# Mutating a minibinder against a calcineurin-like phosphoesterase

The target is a calcineurin-like phosphoesterase domain-containing protein from Betaproteobacteria.

Target sequence: MPMHFLQLTDLHIKRPGQLAYRRVDSAAYLSRCVAHILAQPEKPDAIVLTGDLVDAGAPEEYAHLRAVLAPLDAAGIRMLPVLGNHDGRDAAREAFADWLAPIPADAQDTHALQYWTDIGDVRLIVIDTLDSGHPGGRLGVQCLDWLAEALARETQRPTVIAMHHPPFATGIGHMDVQSLAPEDIPAFAQIVRAAGNVERIICGHLHRSIDVRFAGTVASTCPSPAHQVALDLDPNAAPGFVMEPPAYKVHAWVPGQGLVSHLAYVGQFDGPHPFFEPDGRLID

Starting binder sequence: ASKMGGFPEGRELVKYYIRDFLRLWREFMTDEQFARWQRILATDDDEAVERALAEVREIAYENPEWFV

Folding the sequences together gives this model.
Amino acid sequence: MPMHFLQLTDLHIKRPGQLAYRRVDSAAYLSRCVAHILAQPEKPDAIVLTGDLVDAGAPEEYAHLRAVLAPLDAAGIRMLPVLGNHDGRDAAREAFADWLAPIPADAQDTHALQYWTDIGDVRLIVIDTLDSGHPGGRLGVQCLDWLAEALARETQRPTVIAMHHPPFATGIGHMDVQSLAPEDIPAFAQIVRAAGNVERIICGHLHRSIDVRFAGTVASTCPSPAHQVALDLDPNAAPGFVMEPPAYKVHAWVPGQGLVSHLAYVGQFDGPHPFFEPDGRLID
Amino acid sequence: ASKMGGFPEGRELVKYYIRDFLRLWREFMTDEQFARWQRILATDDDEAVERALAEVREIAYENPEWFV
């Protein structure tokens, strides 16, 4: 069995009974995603939550989030949080204390919610791009120094960096201006390139599947299990969302190949159906 | 030292983002501000480009209708 972990992102959980943008029942969408995950034939080794887990960063939203995710906790699946611009750092640390407790103190940053942990043969490094009070992300010198030190501890182990704000432009202008602050990107890119063992940078924020060659690796975003940012490449496009299919990503370590990432759709789909009769003959 | 130091494409990436800010928040800028920032985009001066980014981003944060 290949080791695999899921990426869920941009859940935007509100207080019970509230709708995102007066239209989206984000908790109901997440509940269906949770049920879909638990119905799969194989349990993942972990779930990485790549930020914007709640909508306003309120403790009541984190309590609601934990209630919706409770069946995943009860199944014994590791939950690995990342903070986004809609999250509150202090409230999240309280809400996620039990998820972070097994991670040794020397693998955690004392300043920001940054940590590293192994998922099988792959190292996950979570970095904190939250710039409290601002929609765009930042990576200050302390966060970048911590990352460089974390990467230096294991130069051969394949590594995935998880962060909320993507370190690249997407062509969706209103999202690009609120991604990782562009003055922080060169130093981050240099650290990643110098490490040489970063297999993937996985991000949220964009509510879309986007892939970019970056710093000698692939940086990517993931769709939300709820609402998606409208795909509009007009530089003057007004911000908008669309209820394109809810989704998440499956990141598998395939020995000899490396990290392989699959887009998974949430829903009730007809199948799987066999390609072959029980006797091995192709069904034609 | 410049935050962009040692990354060859860094200045041009910052300029790309400045162009987005200028386009989206044009109505909140005077003609003199806009012209000045447009001239900075034509330079190779890392410090001027970084200052321009901070200035245009401040306008955007004061007028947040494009943020989600």

All structures and binding effects described here are computed predictions, and none has been measured.

## 1. D to N at position 20

Changing D to N at position 20, in the binder's first helix, is predicted to be advantageous. D20 places a negative charge near the target's D176, whereas the neutral, similarly sized N20 rests against target G173. Relief of charge repulsion is the likely benefit, although nearby contacts also shift, and binder Y17 loses its hydrogen bond to the backbone of target A169. This mutant becomes the running best.

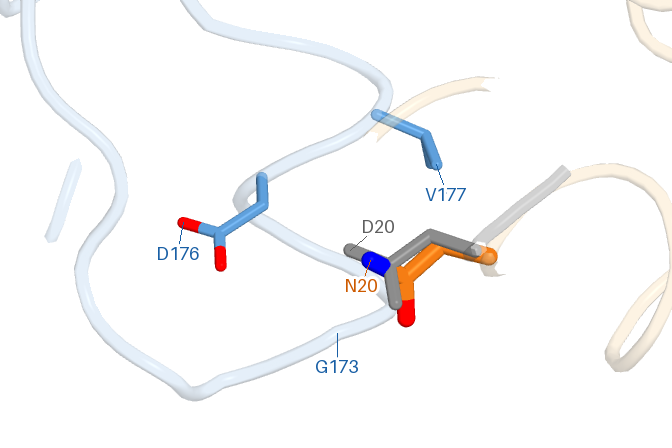
D to N at position 20, with the old side chain gray, the new one orange, and target G173, D176 and V177 blue. Each close-up shows one of several predicted models, with close polar atoms joined by dashes; a bond that most other predictions lack is treated as absent in the text.

## 2. G to V at position 6

The calculation disfavors G to V at position 6, in a binder loop. Valine reaches target Q190 where glycine has no lasting contact, but binder F21, Y61 and W66 lose contact with target V177, P135 and P239, respectively. A branched residue may restrict the loop and shift how the binder sits. G6 stays.

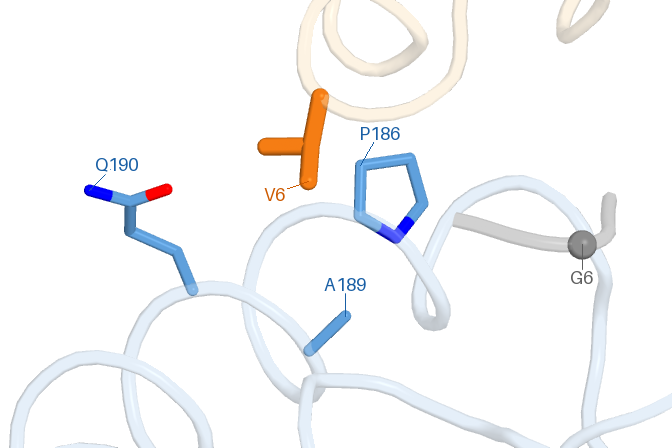
G to V at position 6 near target P186, A189 and Q190, with the old binder overlaid on the new pose.

## 3. F to D at position 7

In the same loop, F to D at position 7 is expected to help. F7 lies against target I185 and F214, while D7 has no stable partner. Meanwhile, binder K3 gains contact with target E183 and a salt bridge to D184. The loop may settle better without the ring, though these contacts do not establish why. D7 joins N20 in the running best.

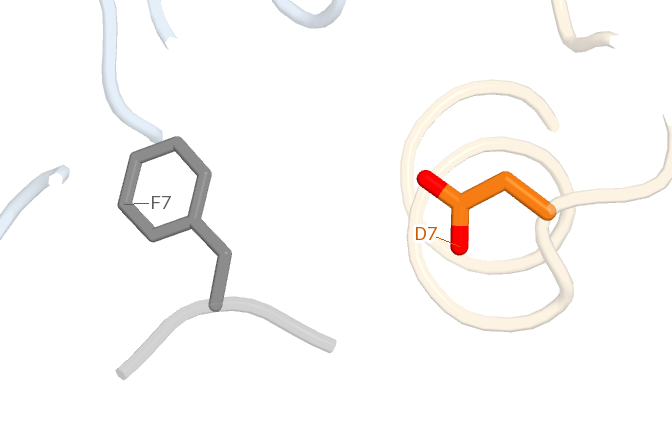
F to D at position 7, with the old binder overlaid on the new pose and no target residue near enough to draw.

## 4. R to N at position 57

R to N at position 57, in the binder's third helix, is predicted to be severely damaging. R57 forms a salt bridge with target E183, despite sitting near the positive target residue R138. N57 offers E183 only a hydrogen bond, and binder F21 comes away from target V177. The charge pair seems to outweigh the nearby repulsion, and R57 is kept.

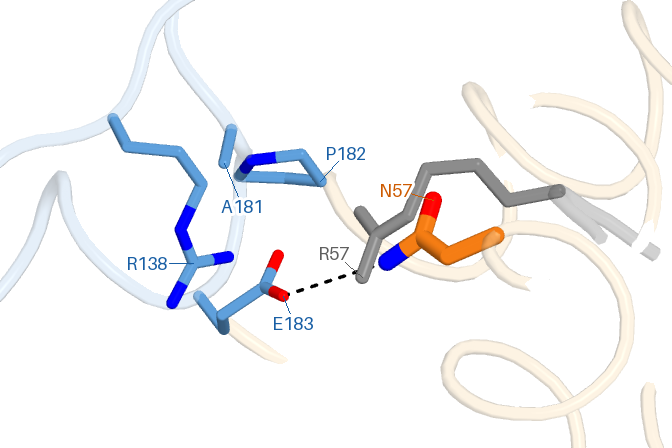
R to N at position 57, beside target R138, P182 and E183.

## 5. Y to S at position 61

Further along that helix, Y to S at position 61 is strongly disfavored by the calculation. The tyrosine lies against target H134 and P135. The serine mutant cannot be placed reliably on the target, so its contacts are unknown, but losing a broad aromatic surface is a plausible cause. The running best is unchanged.

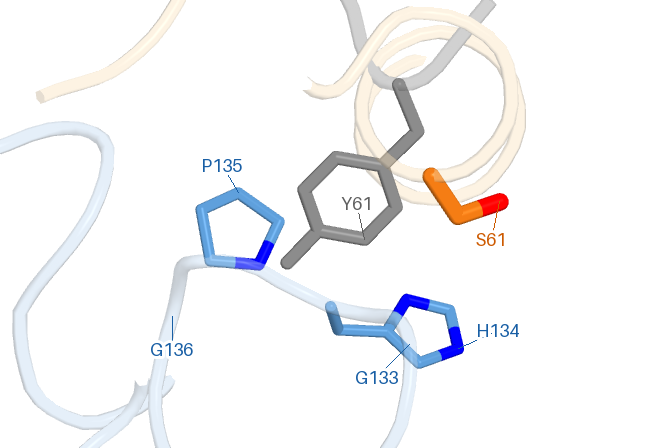
Y to S at position 61, with target G133 through G136.

## 6. R to N at position 23

R to N at position 23, in the first helix, is expected to hurt considerably. R23 lies along target P235 and N236 and hydrogen bonds to the P235 backbone. Asparagine only grazes these residues, suggesting that arginine's reach matters. Binder K3 and F21 also lose target contacts. R23 remains.

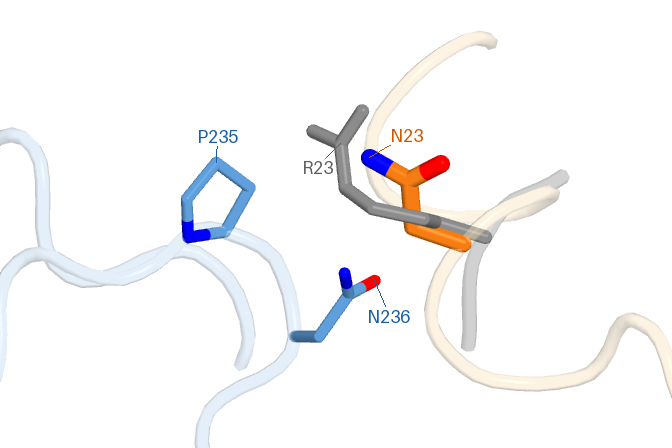
R to N at position 23, next to target P235 and N236.

## 7. F to W at position 21

The calculation heavily disfavors F to W at position 21, also in the first helix. Both rings contact target V177, so the contacts alone do not explain the drop. The larger indole may be harder to accommodate. The running best keeps F21.

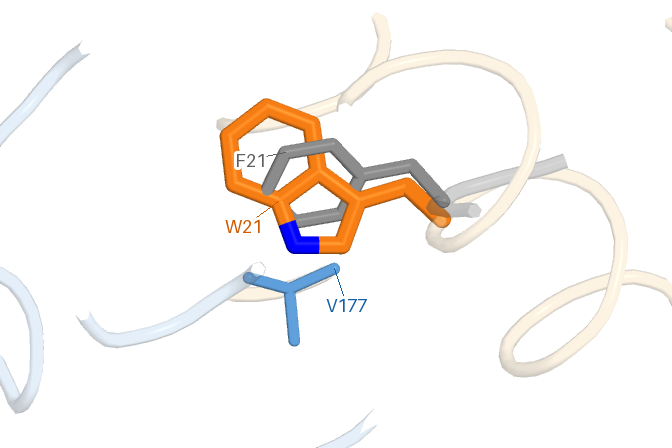
F to W at position 21, with target V177.

## 8. Y to K at position 16 and L to W at position 53

Together, Y to K at position 16 and L to W at position 53 are predicted to be highly damaging. Y16, in the first helix, touches target A169 and D176 and hydrogen bonds to the latter. L53, in the third, meets target P182. The mutant has no trustworthy modelled placement, and either mutation, or both, could be responsible. Neither is carried forward.

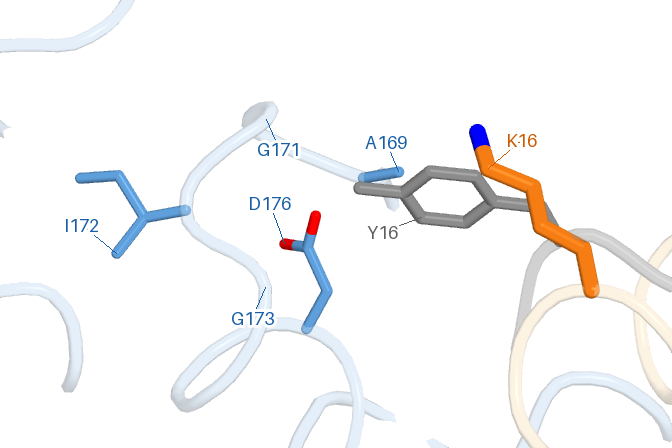
Y to K at position 16, among target residues including A169, G173 and D176.

## 9. K to Q at position 3

K to Q at position 3, in the binder's opening loop, is predicted to be tolerated, with little net change. Glutamine keeps the contact with target E183, giving up both the salt bridge to target D184 and the repulsion from target R138. Those effects may roughly cancel. K3 stays in the running best.

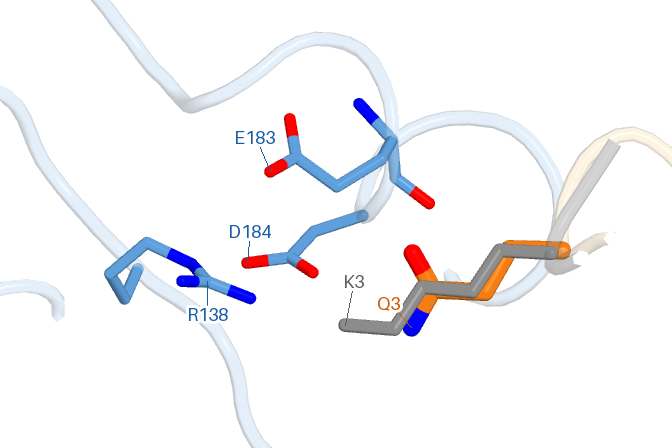
K to Q at position 3, near target R138, E183 and D184.

## 10. Y to V at position 61

Y to V at position 61 is expected to hurt badly. Valine still meets target H134 but misses P135, and binder Y17 loses its hydrogen bond to the backbone of target L180. A small hydrophobic group apparently cannot replace a ring that spans this target loop. Y61 is retained.

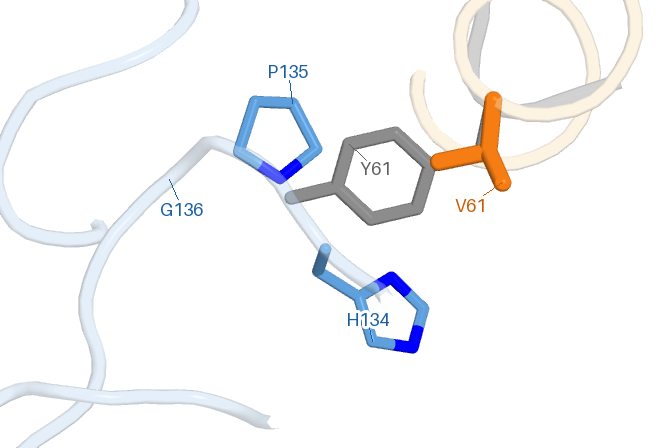
Y to V at position 61, beside target H134, P135 and G136.

## 11. Y to H at position 17

In the first helix, Y to H at position 17 is predicted to be tolerated, leaving the design about level. Y17 touches target D176, V177 and P182 and hydrogen bonds to the L180 backbone. Histidine keeps only the P182 contact, which suggests that tyrosine's other interactions bring little net benefit. The mutation is not carried forward.

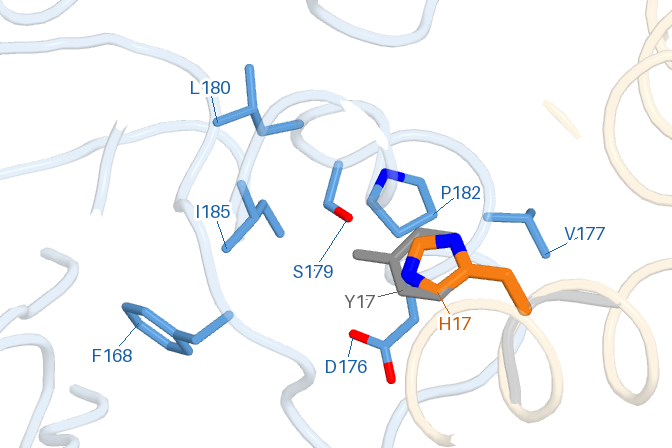
Y to H at position 17, among target residues including D176, V177, L180 and P182.

## 12. F to S at position 21

F to S at position 21 is disfavored by the calculation. Serine scarcely reaches target V177, which the phenyl ring covers, and binder L24 picks up a V177 contact without making up the loss. Since tryptophan fares poorly too, this position seems to suit a hydrophobic group of about phenylalanine's size. F21 stays.

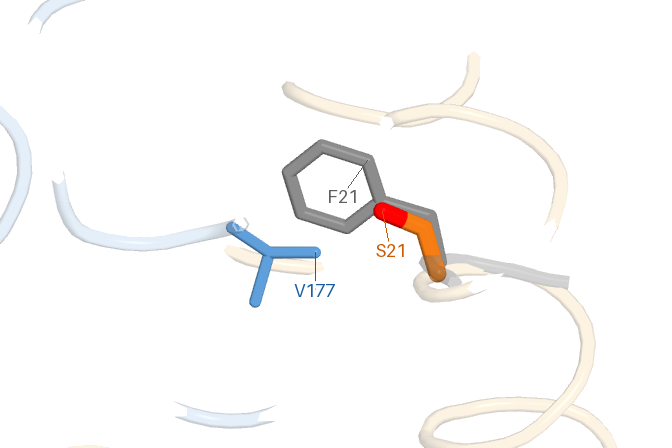
F to S at position 21, with target V177.

## 13. Y to V at position 17

The calculation favors Y to V at position 17. Valine keeps the contacts with target V177 and P182 while dropping those with D176 and the L180 backbone, and binder V68 gains contact with target P239. A compact nonpolar side chain may fit between V177 and P182 more comfortably than either tyrosine or histidine. V17 enters the running best.

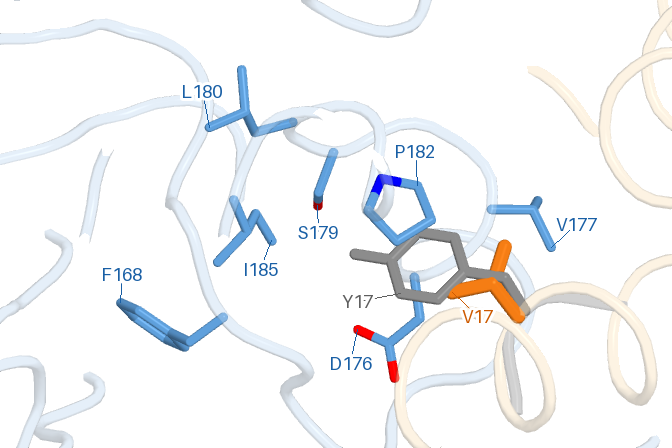
Y to V at position 17, among target residues including D176, V177, L180 and P182.

## 14. K to R at position 3

K to R at position 3 is expected neither to help nor to hurt. Arginine reproduces lysine's contact with target E183, its salt bridge to D184 and its closeness to the like-charged R138. A new contact between binder E50 and target E183 brings no evident gain. The running best keeps K3.

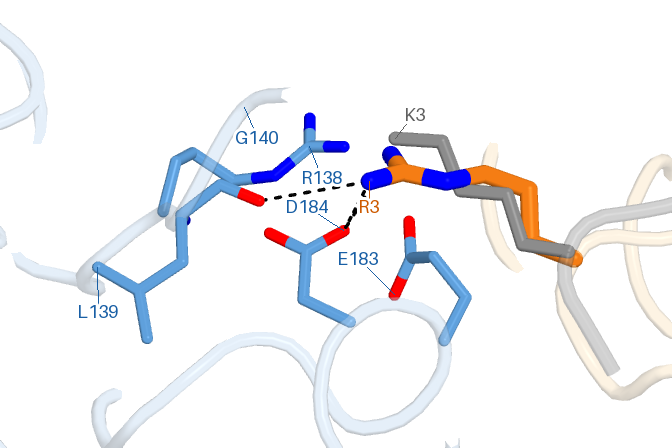
K to R at position 3, near target R138, E183 and D184.

## 15. Y to T at position 61

Y to T at position 61 is predicted to be damaging. Threonine only brushes target H134 and loses P135, again pointing to a need for the ring. The contacts do not explain why the penalty is milder than with valine. Y61 remains.

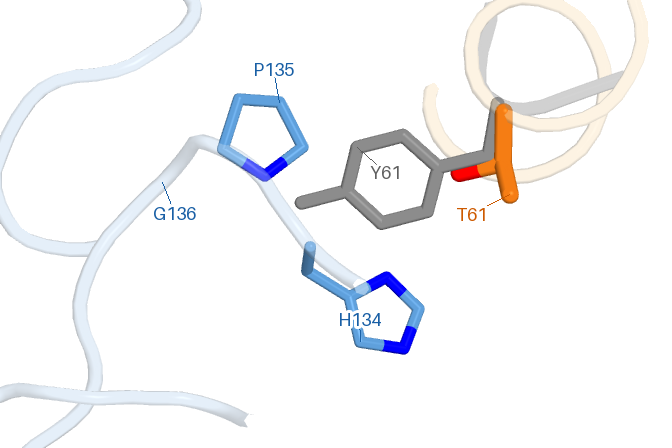
Y to T at position 61, beside target H134, P135 and G136.

## 16. M to L at position 4 and W to K at position 66

M to L at position 4 and W to K at position 66, in loops at opposite ends of the binder chain, are together predicted to be advantageous. Position 4 only skims target P186 before and after. W66 rests on target A238 and P239, whereas K66 hardly reaches P239.

Elsewhere, binder L24 gains contact with target V177, while binder V68 loses its contact with target M175 and its backbone hydrogen bond to Q178. These changes do not readily explain the gain, and neither mutation can be credited alone. Both are carried forward.

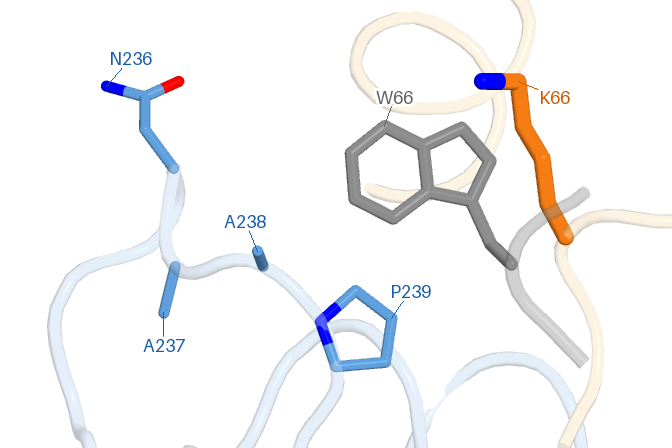
W to K at position 66, with target N236 through P239.

## The best design and what the predictions favor

The overall best design has this sequence: ASKLGGDPEGRELVKYVIRNFLRLWREFMTDEQFARWQRILATDDDEAVERALAEVREIAYENPEKFV

It carries L4, D7, V17, N20 and K66, and the calculation strongly favors it over the start, with a confidently predicted interface.

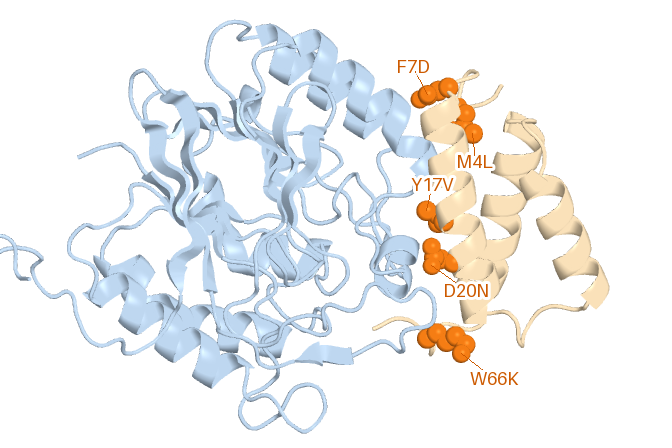
The whole final complex, with the target pale blue, the binder pale orange, and side chains that differ from the start as orange spheres.

The predictions favor a well-fitted nonpolar surface over target V177 and P182. Binder F21, L24 and W25 meet V177, binder L13, V14 and L53 meet P182, and V17 touches both. Among the residues tried, compact valine is preferred at position 17 and phenylalanine at 21. Near target D176, neutral N20 is favored, and binder Y16 supplies a hydrogen bond whose value is not tested alone.

Around this core, the predictions favor side chains with reach: arginine at 23 for target P235 and N236, arginine at 57 for the salt bridge to target E183, and tyrosine at 61 across target H134 and P135. The binder's loops are more forgiving, accepting K, Q or R at position 3 and doing without aromatic rings at 7 and 66.

The changes to avoid, according to the predictions, are a negative charge at position 20, valine in place of G6, a much smaller or larger residue at 21, and short side chains at 23, 57 or 61.